Substitutions in an antibody Fv modelled against a PqqD family protein

Target, a PqqD family protein from the TACK group: MAAEKLFRRGQLGETPQGEKLLVNDKGMAYLVSDPVIAIWSSFEGNTPEEVVQEVAAVIGRDPSEVREPIMQIVSQLKEAELLAPGE

Starting Fv, heavy (HC) and light (LC) variable domains: VH: EVQLQESGPGLVQPSQSLSITCTVSGFSPSKDLFHWVRQSPGKGLEWLGVITTKNSFLYNAAFISRLSISKDNSKSQVFFKMNSLQTNDTAIYFCVRKNYDDFEIDYWGQGTLVTVSA VL: DVLMTQTPLSLPVSLGDQASISCRSSQTDDPDLEHGVLEWYLQKPGQSPKLLIYKTSNRASGVPDRFSGSGSGTDFTLKISRVEAADLGVYYCFQSHHLFLTFGGGTKLEIK

The predicted pose of the binder on its target:
Amino acid sequence: MAAEKLFRRGQLGETPQGEKLLVNDKGMAYLVSDPVIAIWSSFEGNTPEEVVQEVAAVIGRDPSEVREPIMQIVSQLKEAELLAPGE
Amino acid sequence: EVQLQESGPGLVQPSQSLSITCTVSGFSPSKDLFHWVRQSPGKGLEWLGVITTKNSFLYNAAFISRLSISKDNSKSQVFFKMNSLQTNDTAIYFCVRKNYDDFEIDYWGQGTLVTVSA
Amino acid sequence: DVLMTQTPLSLPVSLGDQASISCRSSQTDDPDLEHGVLEWYLQKPGQSPKLLIYKTSNRASGVPDRFSGSGSGTDFTLKISRVEAADLGVYYCFQSHHLFLTFGGGTKLEIK
Repeated sequence: MAAEKLFRRGQLGETPQGEKLLVNDKGMAYLVSDPVIAIWSSFEGNTPEEVVQEVAAVIGRDPSEVREPIMQIVSQLKEAELLAPGE
Repeated sequence: EVQLQESGPGLVQPSQSLSITCTVSGFSPSKDLFHWVRQSPGKGLEWLGVITTKNSFLYNAAFISRLSISKDNSKSQVFFKMNSLQTNDTAIYFCVRKNYDDFEIDYWGQGTLVTVSA
Repeated sequence: DVLMTQTPLSLPVSLGDQASISCRSSQTDDPDLEHGVLEWYLQKPGQSPKLLIYKTSNRASGVPDRFSGSGSGTDFTLKISRVEAADLGVYYCFQSHHLFLTFGGGTKLEIK
């Protein structure tokens, strides 16, 4: 499949207790972990495989070791409308 | 020889923004990763973020709302910006070069002291 | 949040002693950590940190073979077989596990 470039959507927020949220453009809020925020923030016209390669380089691992976890996060972010094609 | 030199403002007042420039000799745009790290007496070494060869960014989540890293390959410069400084942001700030293919070597700048004081 | 706990905070030694420094992660969420990306750094007074060990057990360029790293899961160790004066300073571990890039709090190796 041709590489699909994705852009982050929505905004970072917090609960009164300091828990991190991502709020999509429809106002739906999702409680998120730090790794999810890091993956979300890395998308400014990148393909998921590009992010896999770059994360693997940063942490010194083979891309095959991190691909599945990252692709799962990307799928969840797309489903939550926090990543989308086109800007 | 690879060298990194940070240039920053020294003194910053609370609520203001910090900008630091890292000038890098021997820069390889296709291979080099640039990290930012700070060191303070209360927290030791803290990783802040990284910019990659394809302009992807990974930021420490604690700083993501106020941190921006960018670079200019034609000038061999990497830029660090952090907004809304407070006194606990007083630290020595380092740029760190790592090579994409060679994890056995990294290069640290000398660091630049930033003091946040009213 | 992932925390890296180093022990001891201070390690007084005599020259020629063996030294052992521990780094423990509060959490692992990936079984691949045994092939990990734990690094060890030495910072001497007035200097920037220098890489000693990468990928848990590999010595960086120019690092003597008296330094060895080991570990897996949440527990990692740096050993120095015969401490020399040049080895004194503060040691930091640095772990990335996916996107949890975190330094340990440091261990000061000093003469007793």

The starting Fv lay across a largely helical surface, covering the nonpolar target residues Pro35, Ala38, Ile39, Val55, Ala57, Val58 and Ile59, with Asp34, Glu44, Asn46 and Glu54 nearby. Numbering is sequential along each chain; antibody residues carry an HC or LC label, and unlabelled residues belong to the target. Binding was never measured, and every structure and outcome here was computed by prediction.

Changing HC leucine 33 to asparagine and HC threonine 53 to glycine was predicted to destabilize the complex. HC Leu33, in CDR-H1, had rested on Ala57 and Val58, while HC Thr53 only grazed Glu54. The mutant could not be placed reliably, so the loss of a nonpolar contact was only a possible explanation.

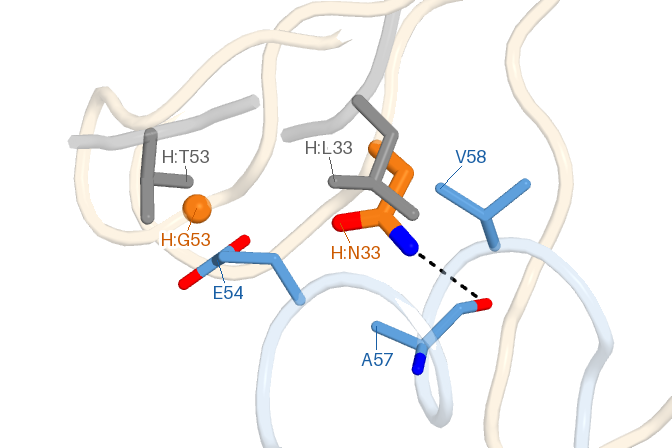
HC leucine 33 to asparagine and HC threonine 53 to glycine near Glu54, Ala57 and Val58, with old side chains gray, new ones orange and target residues blue. Each close-up shows one of several predicted models, with close polar atoms joined by dashes; only those that persist from model to model count as bonds in the text.

HC tyrosine 100 to tryptophan, with LC histidine 98 to arginine, scored about level with the starting design, which was retained. HC Tyr100, in CDR-H3, had leaned on Ala57, and LC His98, in CDR-L3, had no consistent partner. The mutant's orientation was too uncertain to assign new contacts.

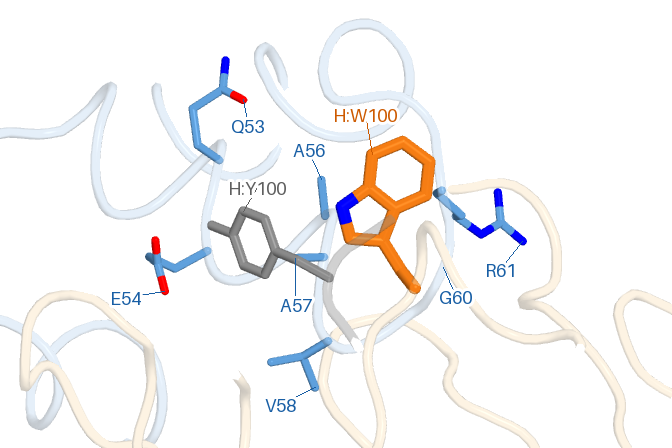
HC tyrosine 100 to tryptophan near Ala57, Val58 and Gly60, with the mutant superimposed on the earlier pose.

HC serine 56 to glutamate was computed to be unfavorable. This CDR-H2 serine had hydrogen bonded to Asn46 and lain against Glu54. No dependable pose emerged, but a carboxylate here would plausibly be repelled by Glu50 and Glu54.

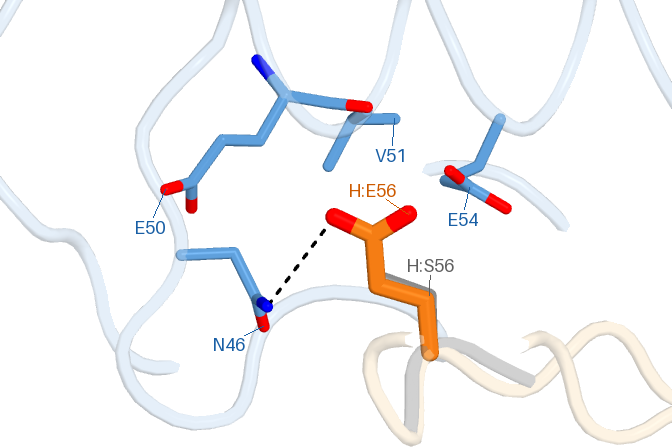
HC serine 56 to glutamate beside Asn46, Glu50, Val51 and Glu54.

LC leucine 33 to isoleucine left predicted affinity essentially unchanged and was not kept. Neither isomer engaged the target consistently from CDR-L1, and a new salt bridge between LC Asp30 and Arg61 brought no evident benefit.

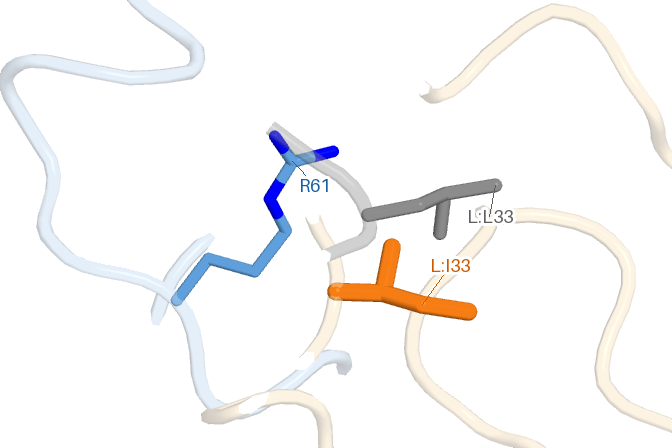
LC leucine 33 to isoleucine, shown with Arg61.

Predicted affinity increased with HC serine 56 to asparagine, LC valine 37 to threonine and LC histidine 98 to leucine, and this mutant became the running best. HC Asn56 gave up the serine's hydrogen bond and made only glancing contacts. LC Val37 had rested on Ile59 and Gly60, whereas the similarly shaped threonine, with its hydroxyl, hydrogen bonded to the Ile59 backbone. LC Leu98 reached Ile70, giving a previously idle position a hydrophobic partner. Either gain could have contributed.

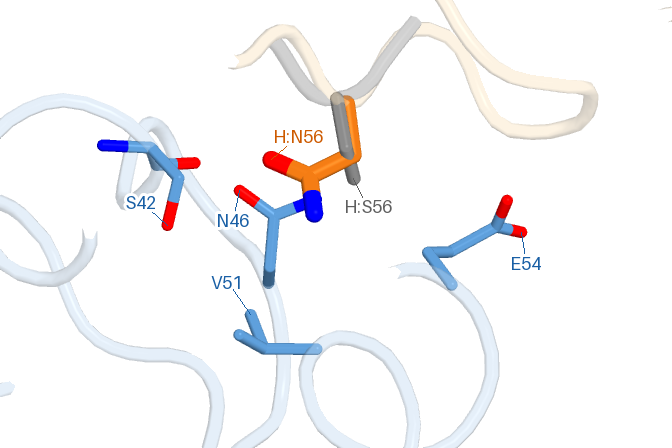
HC serine 56 to asparagine among Ser42, Asn46, Val51 and Glu54.

HC leucine 58 to phenylalanine was predicted to stabilize the complex and was carried forward. The leucine had packed against Val58, while the ring spanned Ser42, Val51, Glu54, Val55 and Val58. This single CDR-H2 substitution suggested that the valine-rich patch rewarded a broader nonpolar side chain.

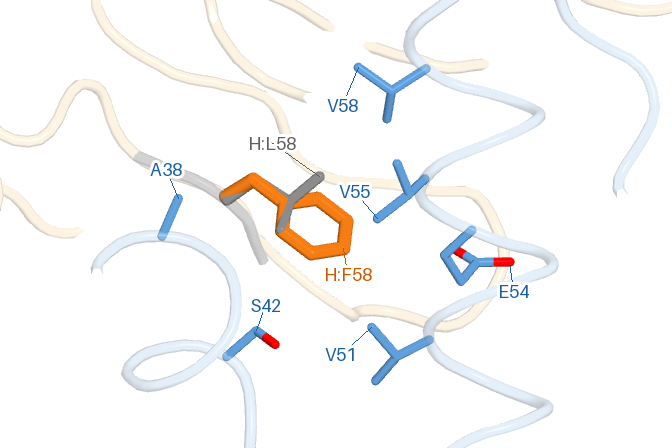
HC leucine 58 to phenylalanine against Ser42, Val51, Glu54, Val55 and Val58.

HC histidine 35 to tyrosine scored below the running best. The CDR-H1 histidine had scarcely reached Val58, and tyrosine hydrogen bonded to that residue's backbone. However, LC Thr37 lost its bond to Ile59, and LC Leu99 left Ala38 and Ile39. The larger ring may have gained its bond by displacing the light chain's contacts.

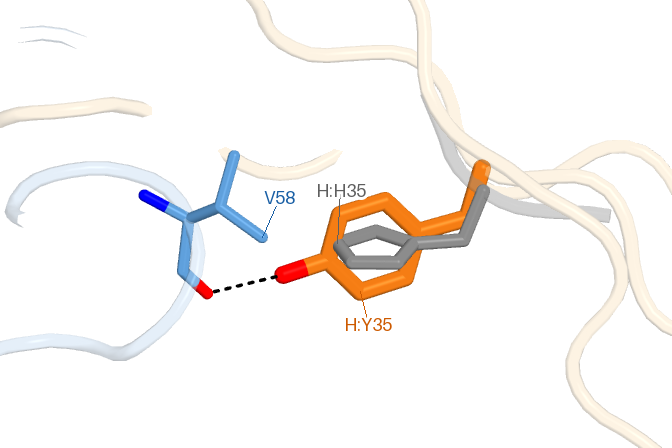
HC histidine 35 to tyrosine next to Val58.

HC phenylalanine 103 to tyrosine together with LC leucine 98 to isoleucine decreased predicted affinity. HC Phe103, in CDR-H3, had lain on Gly60, which the tyrosine only brushed. LC Ile98 kept Val66 but traded Ile70 for Pro69, and LC Leu99 lost Ile39. Branching nearer the backbone may have fitted this hydrophobic surface less well, although the two substitutions were not separated.

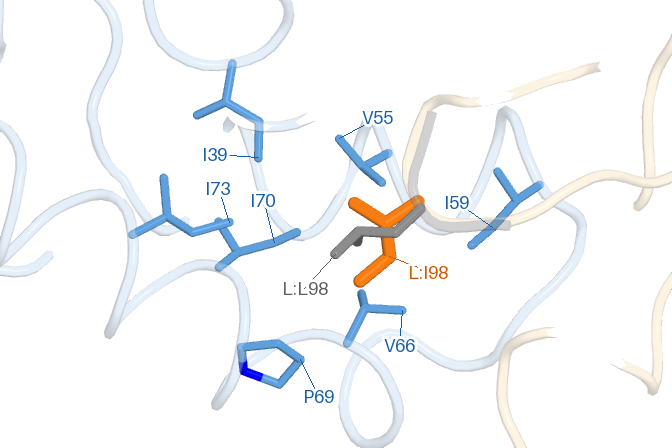
LC leucine 98 to isoleucine near Ile39, Val66, Pro69 and Ile70.

HC asparagine 56 to methionine with HC phenylalanine 58 to glutamine was computed to be strongly unfavorable. Methionine extended the contact at HC 56 from Glu54 to Ser42, Val51 and Val55. Glutamine, though, replaced the ring's broad packing with a hydrogen bond to Ser42, and HC Ile64 lost Ile37. A polar amide was probably a poor cover for the valines.

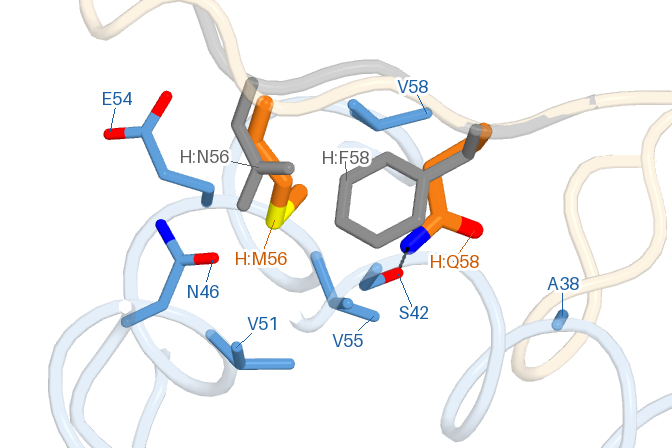
HC asparagine 56 to methionine and HC phenylalanine 58 to glutamine near Ser42, Val51, Glu54, Val55 and Val58.

Predicted affinity increased greatly with HC asparagine 56 to phenylalanine and HC phenylalanine 57 to isoleucine, giving a new running best. Where asparagine had packed only on Glu54, HC Phe56 covered Asn46, Glu50, Val51 and Glu54. HC Ile57 relinquished the old contact with Glu44 and merely skimmed Ser42. The new ring seemed the likelier contributor, since even glutamates offer nonpolar methylene groups to lie against, but it was not tested alone.

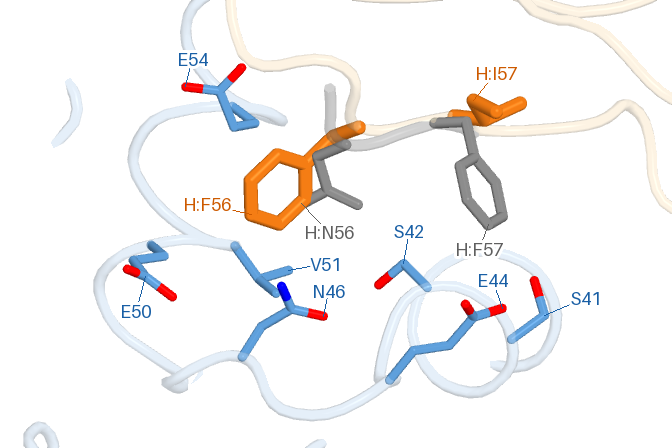
HC asparagine 56 to phenylalanine and HC phenylalanine 57 to isoleucine near Ser42, Glu44, Asn46, Glu50, Val51 and Glu54.

HC phenylalanine 56 to arginine, paired with LC leucine 99 to valine, was predicted to destabilize the complex. Arginine kept Asn46 and Glu54 but lost Glu50 and Val51, and formed no salt bridge despite its acidic neighbors. In CDR-L3, the shorter LC Val99 held Val55 but met Ala38 instead of Ile39. Reduced nonpolar packing at either position could have been responsible.

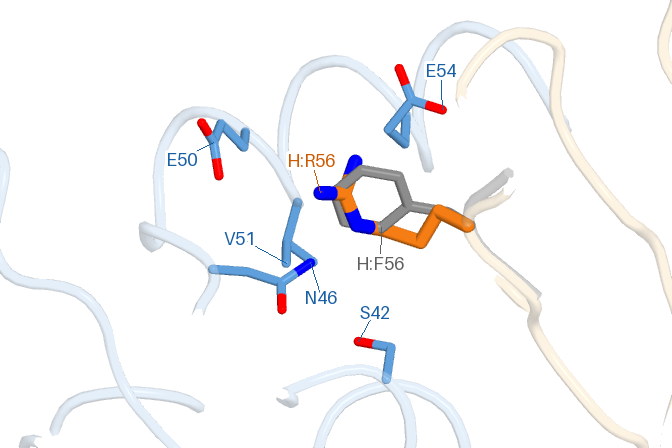
HC phenylalanine 56 to arginine beside Asn46, Glu50, Val51 and Glu54.

HC leucine 33 to isoleucine with LC aspartate 32 to tyrosine scored above the running best and replaced it. HC Ile33 preserved the contacts with Ala57 and Val58. LC Asp32, in CDR-L1, had lacked a stable partner, whereas tyrosine hydrogen bonded to Ser33 and settled against Pro35, Val36, Pro69 and Ile73. Elsewhere, HC Phe58 picked up Val51, HC Tyr100 moved from Ala57 to Ile59, and HC Phe103 left Gly60. The newly covered hydrophobic patch was the most plausible source of the gain, though the pair was not separated.

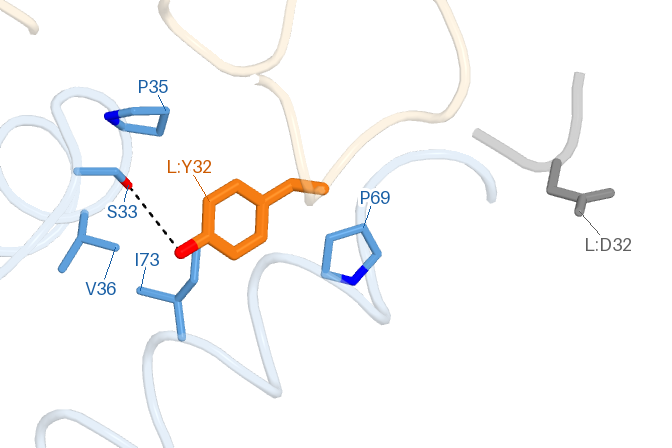
LC aspartate 32 to tyrosine near Ser33, Pro35, Val36, Pro69 and Ile73, with the earlier binder superimposed on the new pose.

LC lysine 55 to arginine and LC serine 96 to aspartate were together computed to be unfavorable. In CDR-L2, arginine turned a faint contact with Gly60 into a hydrogen bond to its backbone. LC Asp96 stayed against Ile59, as serine had. LC Tyr32 lost Pro35, although several other contacts appeared. The contacts gave no clear explanation, but placing a charge against isoleucine may have been costly.

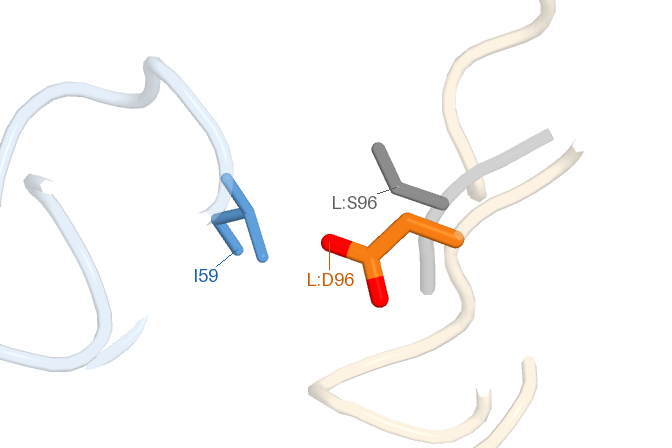
LC serine 96 to aspartate against Ile59.

Predicted affinity decreased with LC leucine 33 to tyrosine. The leucine had lightly touched Ile59, Arg61, Glu65, Val66 and Pro69, while tyrosine found no lasting contact. New hydrogen bonds joined LC Asp30 to Ser33 and LC Tyr32 to Gln76, but packing on Pro35, Ile37 and Val51 was lost. Unlike isoleucine earlier, the bulky ring may have unsettled the loop.

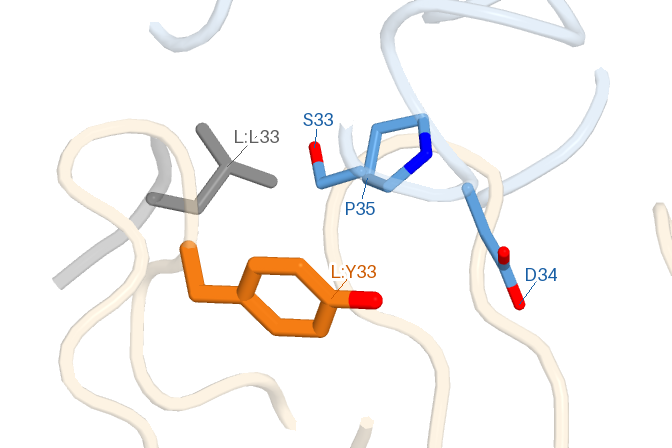
LC leucine 33 to tyrosine near Ser33, Asp34 and Pro35, with the earlier binder superimposed on the new pose.

HC phenylalanine 56 to glycine with HC tyrosine 59 to tryptophan scored far below the running best. Glycine reduced the ring's broad footprint to a trace of contact with Glu54, and neighboring HC Lys54 and HC Phe58 also lost packing. Tyrosine and tryptophan at HC 59 both just grazed Ala38, pointing to the missing phenylalanine as the likelier cause.

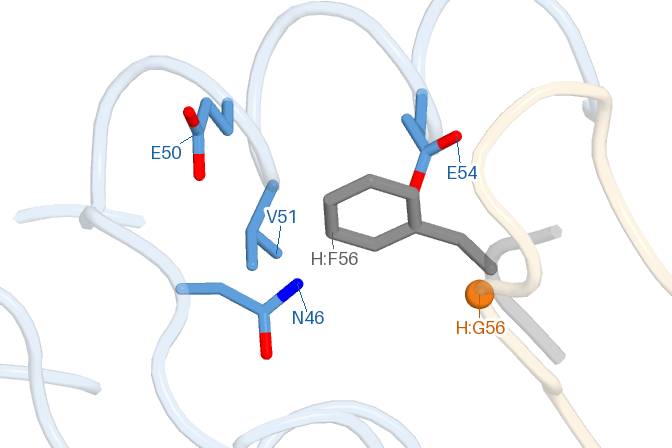
HC phenylalanine 56 to glycine near Asn46, Glu50, Val51 and Glu54.

HC phenylalanine 56 to asparagine, HC isoleucine 57 to tyrosine and LC threonine 37 to methionine were predicted to destabilize the complex severely. HC Asn56 hydrogen bonded to Asn46 and kept Glu54 but uncovered Glu50 and Val51. HC Tyr57 packed against Glu44 and bonded to it, while LC Met37, like the threonine in the running best, only skirted Ile59 and Arg61. The added hydrogen bonds apparently could not make up for the lost aromatic packing.

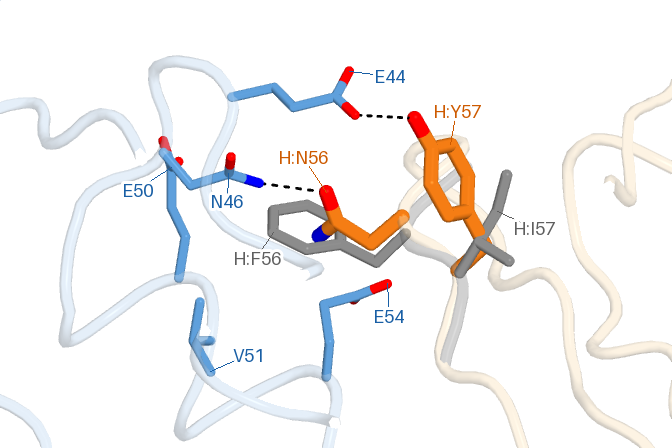
HC phenylalanine 56 to asparagine and HC isoleucine 57 to tyrosine near Glu44, Asn46, Glu50, Val51 and Glu54.

The best design overall carried HC Ile33, HC Phe56, HC Ile57, HC Phe58, LC Tyr32, LC Thr37 and LC Leu98. It scored far above the starting Fv, and its interface was predicted with confidence.

Its sequence was: VH: EVQLQESGPGLVQPSQSLSITCTVSGFSPSKDIFHWVRQSPGKGLEWLGVITTKNFIFYNAAFISRLSISKDNSKSQVFFKMNSLQTNDTAIYFCVRKNYDDFEIDYWGQGTLVTVSA VL: DVLMTQTPLSLPVSLGDQASISCRSSQTDDPYLEHGTLEWYLQKPGQSPKLLIYKTSNRASGVPDRFSGSGSGTDFTLKISRVEAADLGVYYCFQSHLLFLTFGGGTKLEIK

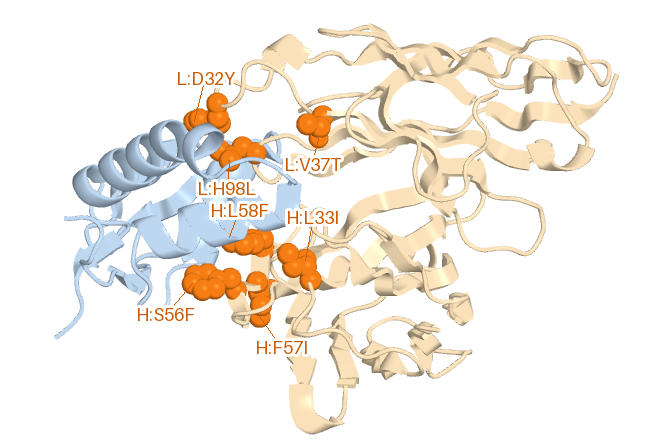
The final complex, with the target pale blue, the Fv pale orange and side chains differing from the start as orange spheres.

Against this target, the predictions favored broad nonpolar coverage of the helices. Phenylalanine suited HC 58, over Val51, Val55 and Val58, the one gain isolated by a single substitution. Combined mutants supported phenylalanine at HC 56 over Asn46, Glu50, Val51 and Glu54, and tyrosine at LC 32, with its ring on Pro35, Val36, Pro69 and Ile73 and a hydrogen bond to Ser33. They also supported leucine at LC 98 and LC 99, facing Ile70 and Ile39 respectively, and an aliphatic residue at HC 33 against Ala57 and Val58. The predictions argued against glutamate at HC 56 and tyrosine at HC 35 or LC 33 and, less directly, against other charged or small residues at HC 56, glutamine at HC 58 and aspartate at LC 96. Above all, they disfavored gaining a hydrogen bond at the expense of hydrophobic packing.